# Nanobody mutations against a YcaO domain-containing protein

Target, a YcaO domain-containing protein: MTLMDVLVDFALTGRIGPLNCGMSLAEAEALLGPGRPHPAHILKGPDIDGYPYSWAGLRLVVAQRAVSGIWIDLWPGSTAGLPPLVLPDSESFDATVLREELIAALDTAGCRHAVNSTLTFGQQSSLITQPADVCAVFSLPGRDNHVPHRDRHYLDVMHKHTVGA

Starting nanobody, numbered sequentially along its chain: QLQLVESGGGLVQPGGSLRLSCEASGFTSDFEAMGWYRQAPGKQRELVAFIKPYDITNYADSVKGRFTISRDNAKNTVYLQMNSLRPEDTAIYYCATSDFPLGYRREEYDYWGKGTPVTVSS

Co-folded model of the target and the binder:
């Protein structure tokens, strides 16, 4: 299973393996181990809604002790990785995904998608998949990204919320 | 206590320059993005620019090439260098950030400064 396989499955289903919006945080932690709480859980209180728990590049947004959103952070050239449940360990993890590469993979899988106009502006572009409503956001590389095509859009983040589904 | 403090606004002639600063205090170092928005009288607040990790930047089309956003991570400060200013750049400029997530919609920013006015007129 490759990173692209994980991304396409997420795009099609809104799920990452056994992880889904609506599951409890406890169920997610039973599968993933304890997540690193976002600083807001410390500063604003452990029960604050709408902030994530993190496992490397995977983040699960929590409200009412349940997963309300799933995020995969893929900034170009990142070595953060993903937890083994999501992507069994690979010595050569590479988060560098061109926008065109993701679109080609979605098209090959028959995954419908449209421009996400709310998040497409300036040097940022976005698509949303149908019917799963997964968003992908693409950006030009930043100064500290070490990637071969500095004038191309790369996958920055993929995410799903339960709001507005 | 989370605070954003803008500075550097003022009155400037067309073609002039200003540099805005936004200092974040009471935040942890785990910002996703920081950015600048502006609001002219009678208009909705609009994105000007933001900066993400790895210095990934995004600019509104109307300011690209004239404005530059940058970050000093040691000072938790974001700057907006505004060159070649035009009368249509007249607005109140707001610094914004979110604990999570940023850059998806303007309504998703959790913290806003009080704003610093910029007037471009001859």
């Amino acid at each position: 299973m490759t990173l692209m396989d994980v991304l396409v499955d997420f795009a099609l289903t809104g799920r990452i393996g056994p992880l889904n919006c609506g599951m409890s945080l406890a169920e997610a932690e039973a599968l993933l181990g304890p997540g690193r709480p976002h600083p807001a859980h410390i500063l604003k209180g452990p029960d604050i809604d709408g902030y994530p728990y993190s496992w490397a590049g995977l983040r699960l947004v929590v409200a009412q002790r349940a997963v309300s959103g799933i995020w995969i952070d893929l900034w170009p050239g990142s070595t953060a990785g993903l937890p083994p449940l999501v992507l069994p360990d690979s010595e050569s993890f590479d988060a560098t995904v061109l926008r065109e590469e993701l679109i080609a993979a979605l098209d090959t899988a028959g995954c419908r998608h449209a421009v996400n106009s709310t998040l497409t502006f300036g040097q940022q572009s976005s698509l949303i998949t149908q019917p799963a409503d997964v968003c992908a956001v693409f950006s030009l590389p930043g100064r500290d990204n070490h990637v071969p095509h500095r004038d191309r859009h790369y996958l920055d983040v993929m995410h799903k919320h339960t709001v507005g589904a | 206590q989370l605070q954003l403090v803008e500075s550097g606004g003022g009155l400037v002639q067309p073609g002039g320059s200003l540099r805005l600063s936004c200092e974040a205090s009471g935040f942890t170092s785990d910002f996703e993005a920081m950015g600048w928005y502006r609001q002219a009288p009678g208009k909705q607040r609009e994105l000007v620019a933001f900066i993400k990790p790895y210095d990934i930047t995004n600019y509104a089309d109307s300011v690209k090439g004239r404005f530059t956003i940058s970050r000093d991570n040691a000072k938790n400060t974001v700057y907006l260098q505004m060159n070649s200013l035009r009368p249509e750049d007249t607005a109140i400029y707001y610094c914004a950030t979110s604990d999570f997530p940023l850059g998806y919609r303007r309504e998703e920013y959790d913290y806003w400064g009080k704003g610093t006015p910029v007037t471009v007129s001859s």

All structures and binding effects here come from computation rather than experiment.

## Candidate 1: Glu32 to Asp, Pro53 to Val, Asn58 to Met

In the starting binder, Glu32 forms a salt bridge with target Arg59, and Pro53 rests on target Trp75. Binder Asn58 lies along the target's Phe121 to Gln123 loop and hydrogen bonds to its backbone. With Asp, Val and Met in their respective places, predicted binding is far weaker.

No reliable structure emerges. A Met side chain cannot reproduce Asn's hydrogen bonds, and the shorter Asp may miss the salt bridge, but these effects cannot be separated.

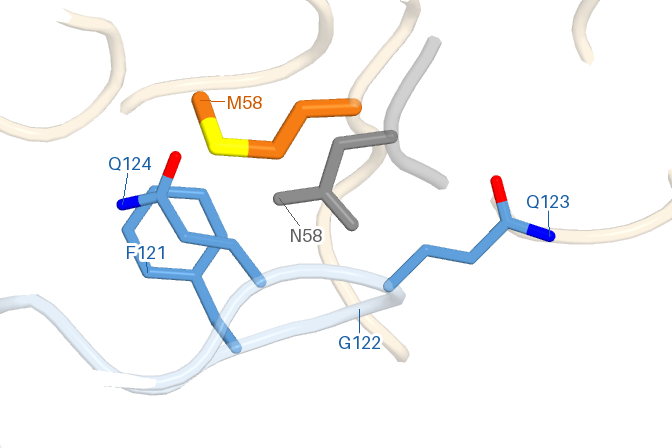
Binder Asn58 to Met beside target Phe121 through Gln124, with the old side chain gray, the new one orange and target residues blue. In every panel, a dashed line is a polar contact in that particular model; the discussion ignores those that don't recur across predictions.

## Candidate 2: Asp30 to Ile, Asn58 to Gln, Gly103 to Ile

The binder's loop-binding Asn58 now becomes Gln. Ile replaces both Asp30, which has no lasting target contact, and Gly103, which grazes target Phe121. The set is predicted to be very damaging, and the start remains the running best.

The bound arrangement is uncertain. Gln's extra carbon may misplace its amide, or position 103 may lack room for Ile.

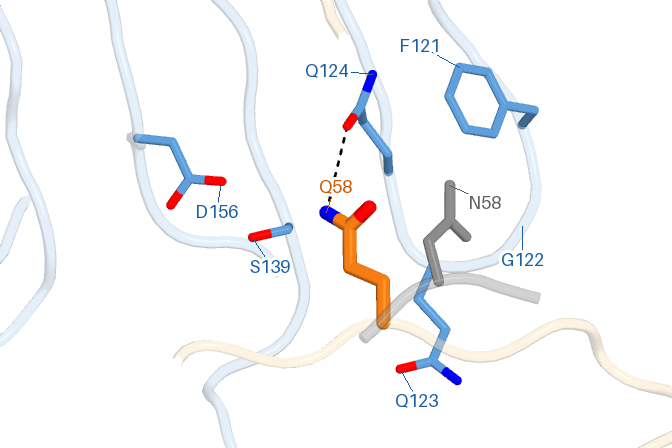
Binder Asn58 to Gln, with target Phe121, Gln123 and Gln124.

## Candidate 3: Ile56 to Val

Binder Ile56 sits against target Trp75 and Gly142. Trimming it to Val is predicted to be tolerated but brings no gain, so Ile stays.

Val keeps the Gly142 contact and loses Trp75, which suggests that this position need not reach the tryptophan.

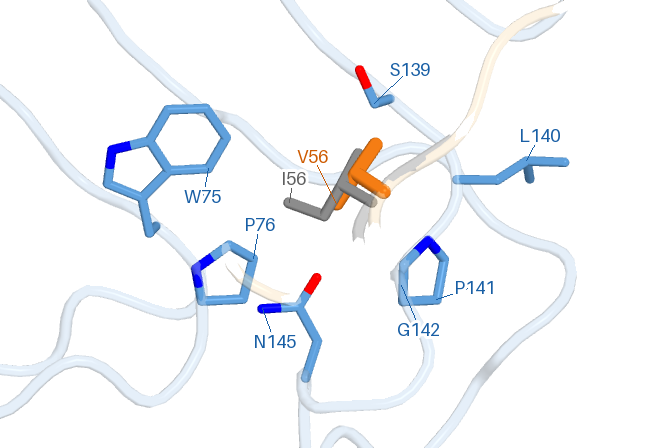
Binder Ile56 to Val, with target Trp75 and Gly142.

## Candidate 4: Ile56 to Ser

The same Ile, between target Trp75 and Gly142, now becomes Ser. Computed binding goes down.

The new contacts cannot be assigned with confidence. Since Val is tolerated, the position probably needs some nonpolar bulk, which the small, polar Ser lacks.

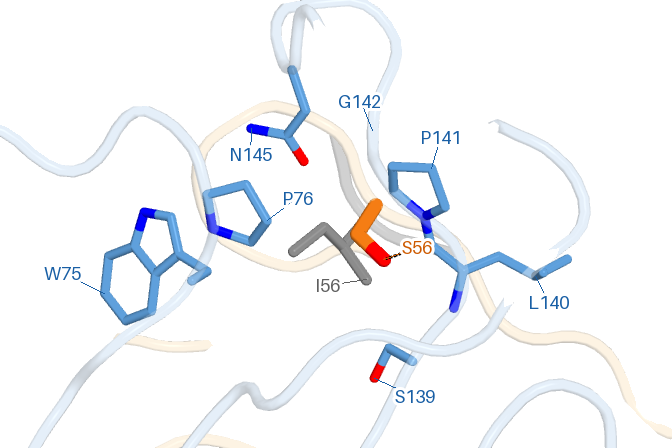
Binder Ile56 to Ser, with target Trp75 and Ser139 through Gly142.

## Candidate 5: Asp99 to Phe

Asp99, in the binder's third binding loop (CDR3), forms a salt bridge with target Lys44. It also touches target His38 and hydrogen bonds to it through the binder backbone. Mutation to Phe is predicted to stabilize the complex, and this becomes the running best.

Phe lies against His38 and gives up both polar interactions. Exposed salt bridges often contribute little because water competes for the charges, so covering this surface with a ring may be worth more.

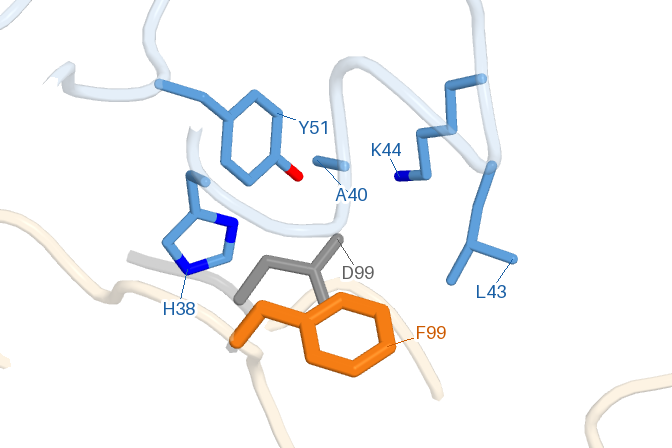
Binder Asp99 to Phe, with target His38, Lys44 and Tyr51.

## Candidate 6: Leu102 to Val

Binder Leu102 has no consistent target partner in the running best. Predicted binding is essentially unchanged with Val, and Leu is retained.

Val only brushes target Gln124, so there seems to be little contact to gain or lose in this background.

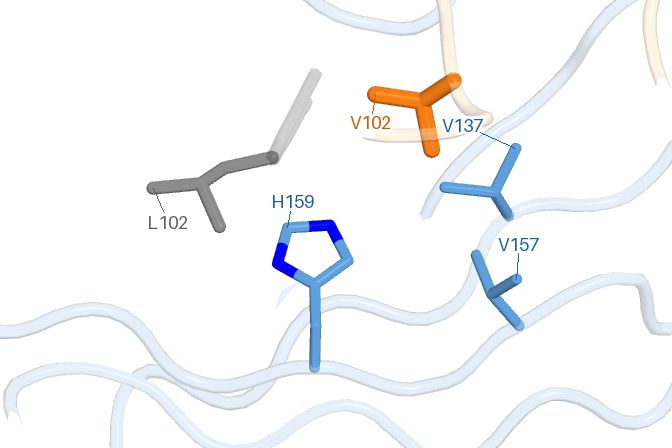
Binder Leu102 to Val in overlay, with target Val137, Val157 and His159.

## Candidate 7: Asp110 to Ser

Binder Asp110 hydrogen bonds to target Tyr51 in the start but has no persistent contact in the running best. With Ser, computed binding holds level, and the mutation is not carried forward.

Ser finds no partner either. Contacts appear elsewhere, including a hydrogen bond from binder Tyr111 to target Lys44, without evident benefit.

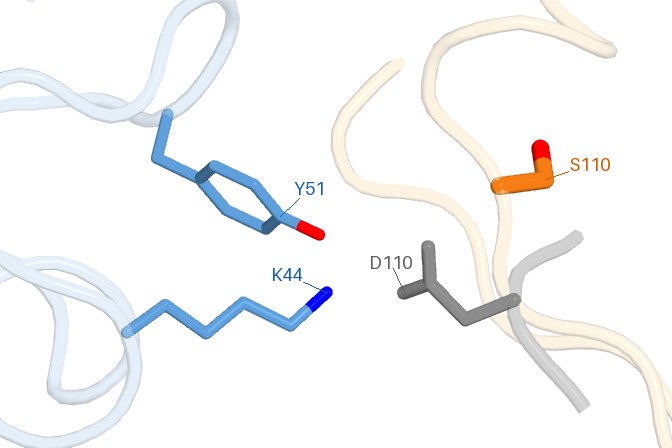
Binder Asp110 to Ser, with target Lys44 and Tyr51.

## Candidate 8: Lys52 to Thr

Lys52, in the binder's CDR2 loop, forms a salt bridge with target Asp156 and hydrogen bonds to target Gln124 and Ser139. Thr is predicted to destabilize the complex severely.

The model cannot place this binder reliably. Short and uncharged, Thr probably cannot serve the polar cluster that Lys reaches. Unlike the salt bridge at position 99, this one belongs to a network, which may explain its importance.

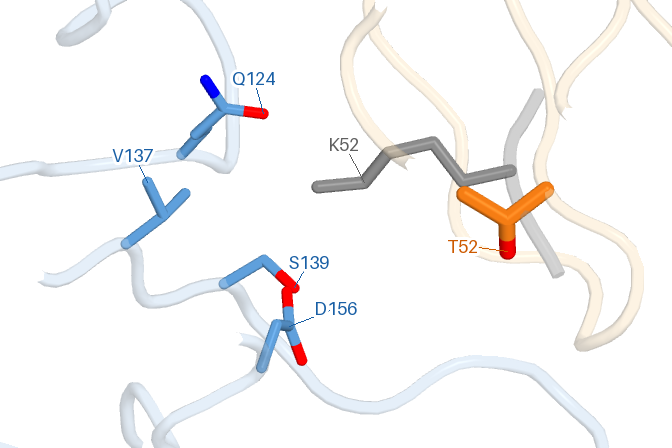
Binder Lys52 to Thr, with target Gln124, Ser139 and Asp156.

## Candidate 9: Asp55 to Val, Phe100 to Asp, Pro101 to Asn

Binder Asp55 pairs with target Arg143, although it sits near the like charge of target Asp144. Binder Phe100 covers target Val61 and Trp71, and Pro101 just reaches that tryptophan. When they become Val, Asp and Asn, computed binding goes down sharply.

There is no dependable structure to inspect. Plausible costs are the lost salt bridge and a charge placed against a nonpolar patch.

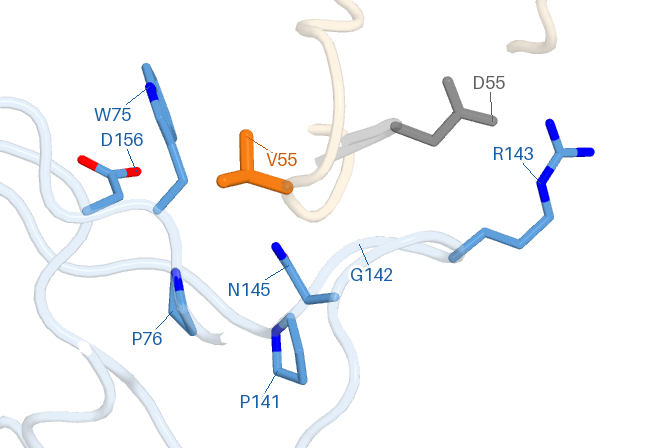
Binder Asp55 to Val in overlay, with target Gly142, Arg143 and Asn145.

## Candidate 10: Phe100 to Leu, Tyr104 to Thr, Arg106 to Glu

Binder Phe100 and Tyr104 both lean on target Trp71, with Phe100 also reaching target Val61, while binder Arg106 has no regular partner. Changing them to Leu, Thr and Glu is predicted to be advantageous, and all three join Phe99 in the running best.

Leu keeps the Trp71 contact. Thr hydrogen bonds to the backbone of target Thr118 and fits against target Leu119 and Phe121, while Glu remains unengaged. Binder Phe50 and Asn58 also gain contact with target Gln124, and binder Ala60 with Phe121. Smaller side chains may let the surfaces settle closer, though no single mutation can take the credit.

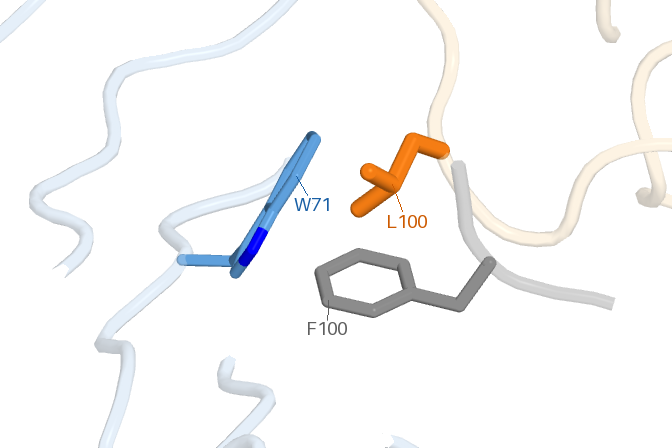
Binder Phe100 to Leu in overlay, with target Trp71.

## Candidate 11: Ile56 to Ser

Binder Ile56 still touches target Trp75 and Gly142 when Ser is tried in this background. Predicted binding is again weaker.

Ser hydrogen bonds to the backbone of target Leu140 and Gly142, but binder Tyr54 loses its backbone bond to target Arg143. The new bonds apparently do not repay that loss and the missing nonpolar packing.

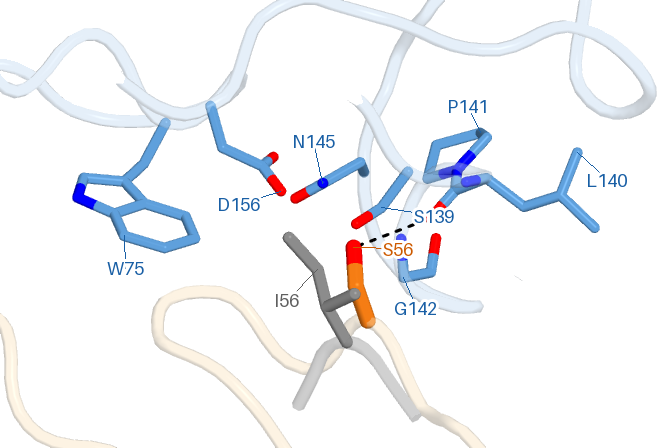
Binder Ile56 to Ser, with target Trp75, Leu140 and Gly142.

## Candidate 12: Pro101 to Phe, Thr104 to Tyr, Asp110 to Asn

Binder Pro101 now nestles among target Trp71, Trp75 and Val157. Binder Thr104 bonds to the backbone of target Thr118, and binder Asp110 to target Tyr51. Substituting Phe, Tyr and Asn is predicted to be damaging.

Phe keeps Trp75 but trades its other partners for target Gln124 and Val137. Tyr touches Thr118 without the hydrogen bond, and Asn scarcely reaches Tyr51. Any of these losses could contribute.

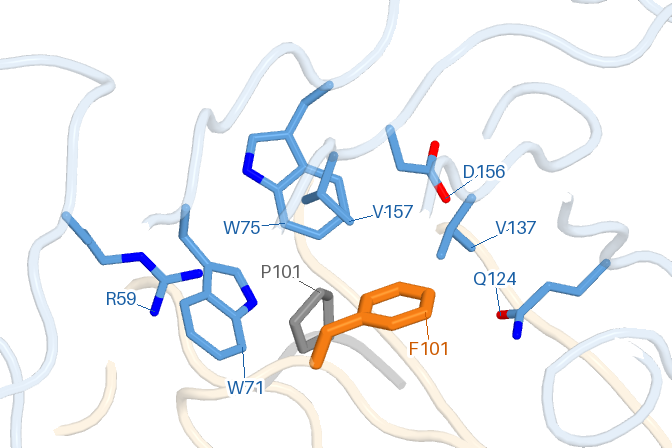
Binder Pro101 to Phe, with target Trp71, Trp75, Val137 and Val157.

## Candidate 13: Lys52 to Trp

Binder Lys52 retains its network with target Gln124, Ser139 and Asp156, and now also lies against target Trp75. With Trp in its place, predicted binding is much weaker.

No trustworthy arrangement results. Both a small and a large neutral replacement fare badly, suggesting a need for Lys's positive charge and slender reach.

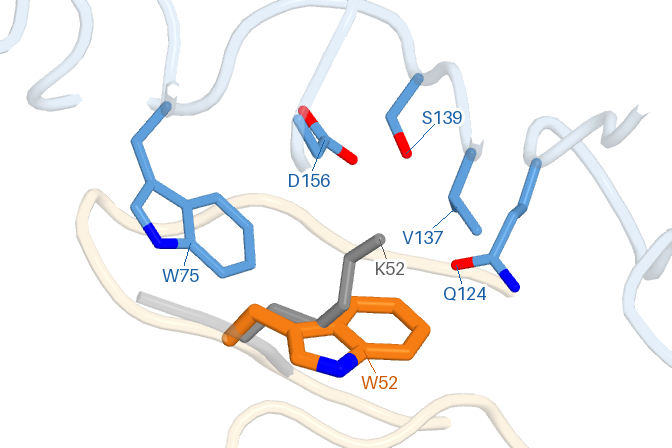
Binder Lys52 to Trp in overlay, with target Trp75, Gln124, Ser139 and Asp156.

## Candidate 14: Phe50 to Trp

Binder Phe50 rests on target Phe121 and Gln124. Enlarging it to Trp is predicted to destabilize the complex.

Trp keeps both partners, so its own contacts do not explain the result. However, binder Asn58 no longer packs against Gln124, and binder Ala60 loses Phe121, hinting that the larger ring disturbs its neighbors' fit.

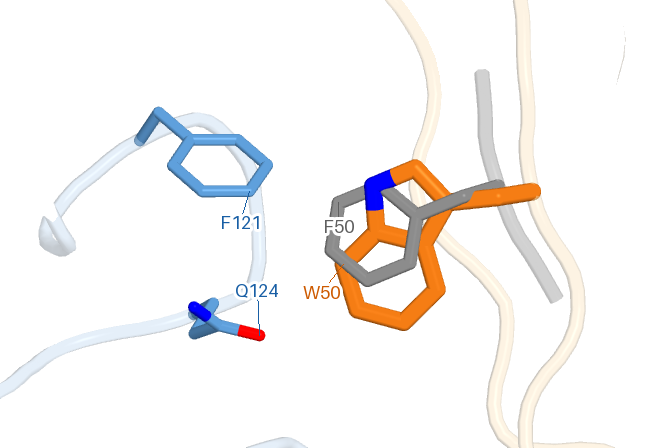
Binder Phe50 to Trp, with target Phe121 and Gln124.

## Candidate 15: Ile56 to Leu, Leu100 to Arg, Tyr111 to Arg

Leu replaces binder Ile56, beside target Trp75 and Gly142. Arg replaces both Leu100, on target Trp71, and Tyr111, which skims target Lys44 and Tyr51. Computed binding goes down.

Leu56 touches more of the target, including Pro76 and Pro141, but binder Tyr54 loses its backbone bonds to target Arg143 and Asp144. Arg100 still meets Trp71, while Arg111 has no stable partner. Broken backbone pairing or the added charge may be responsible.

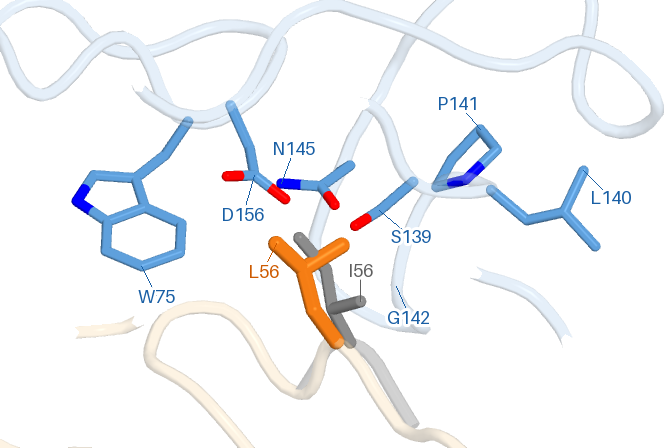
Binder Ile56 to Leu, with target Trp75, Ser139, Pro141 and Asp156.

## Candidate 16: Leu100 to Ser, Gly103 to Ala, Glu108 to Asp

Of these binder residues, only Leu100 has a steady partner, target Trp71. Introducing Ser, Ala and Asp makes predicted binding weaker.

Ser hardly reaches Trp71, and the other two remain unengaged. Reduced cover of the tryptophan is the simplest explanation, although it is not tested alone.

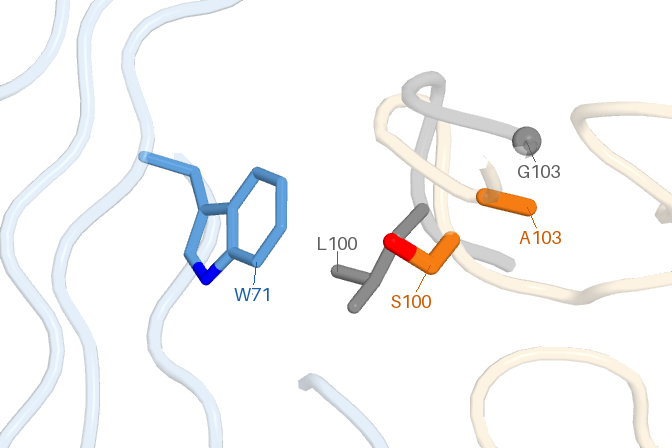
Binder Leu100 to Ser and Gly103 to Ala, with target Trp71.

## Candidate 17: Asp55 to Asn, Ile56 to Ser, Leu100 to Phe

Binder Asp55 pairs with target Arg143, Ile56 meets target Trp75 and Gly142, and Leu100 covers target Trp71. Mutating them to Asn, Ser and Phe is predicted to be highly damaging.

Asn trades the salt bridge for a hydrogen bond to target Asp144, Ser bonds to the backbone of target Leu140, and Phe touches target Pro52, Val61 and Trp71. The drop exceeds that for Ser56 alone, so the lost salt bridge, the bulkier Phe or both probably add to the cost.

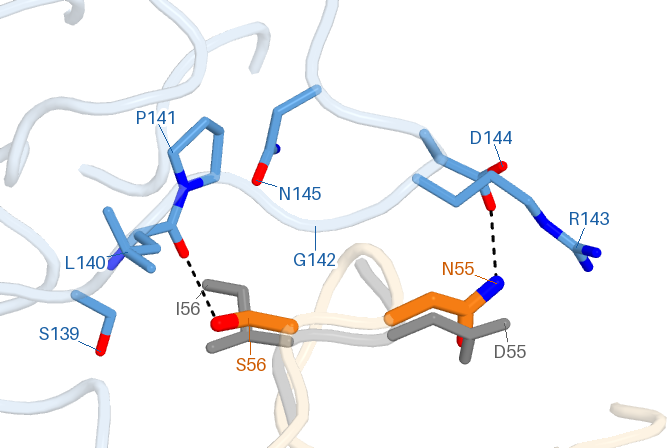
Binder Ile56 to Ser and Asp55 to Asn, with target Leu140, Arg143 and Asp144.

## Candidate 18: Tyr54 to Gly, Phe99 to Asp, Thr104 to Tyr

Binder Tyr54 lies on target Trp75, Asp144 and Asn145 and pairs with the target backbone. Binder Phe99 now rests on target Gly50, Tyr51 and Pro52, and Thr104 bonds to target Thr118. With Gly, Asp and Tyr in these places, computed binding goes down steeply.

Gly makes only glancing contacts, Asp returns to target His38 and Lys44, and Tyr keeps only target Leu119. Removing the ring at 54 probably compounds the cost of restoring starting residues in CDR3.

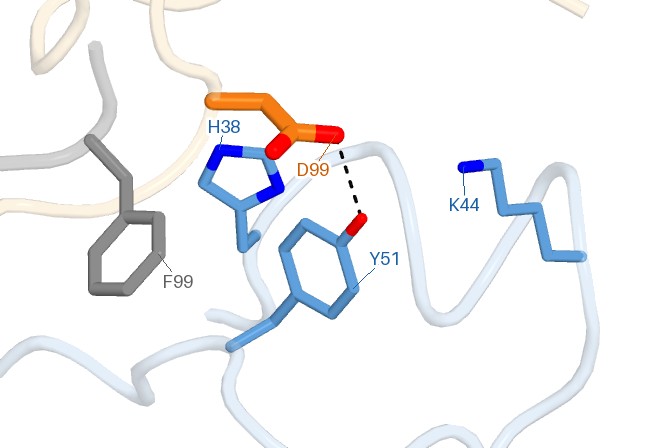
Binder Phe99 to Asp in overlay, with target His38, Lys44 and Tyr51.

## The overall best design

Candidate 10 carries Asp99 to Phe, Phe100 to Leu, Tyr104 to Thr and Arg106 to Glu. Its predicted binding is far stronger than that of the start, and its interface is modelled with moderate confidence.

Final sequence: QLQLVESGGGLVQPGGSLRLSCEASGFTSDFEAMGWYRQAPGKQRELVAFIKPYDITNYADSVKGRFTISRDNAKNTVYLQMNSLRPEDTAIYYCATSFLPLGTREEEYDYWGKGTPVTVSS

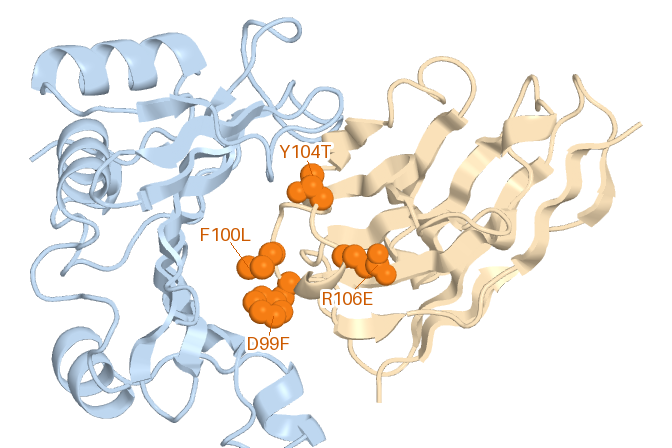
The whole final complex, with the target pale blue, the binder pale orange and side chains that differ from the start as orange spheres.

## What this target wants from a binder

In the binder's CDR2, the predictions most clearly favor Lys52, reaching target Asp156, Gln124 and Ser139. They prefer nonpolar Ile or Val over Ser at 56, and Phe over Trp at 50. They also support keeping Tyr54 against target Trp75, Asp55 opposite target Arg143 and Asn58 along the backbone near target Gln123, although that evidence comes from combined mutations.

In CDR3, they favor aromatic Phe over Asp at 99, the only gain isolated by a single mutation. Combined mutations point to a medium nonpolar residue at 100 on target Trp71, Pro101 between target Trp71 and Trp75, and a small hydrogen-bonding residue at 104 beside target Thr118. Positions 102 and 110 accept modest changes in a background where they make no steady contact.

The predictions argue against replacing Lys52, putting small polar or charged residues on the nonpolar patches, and adding bulk that may unsettle nearby packing or backbone hydrogen bonds.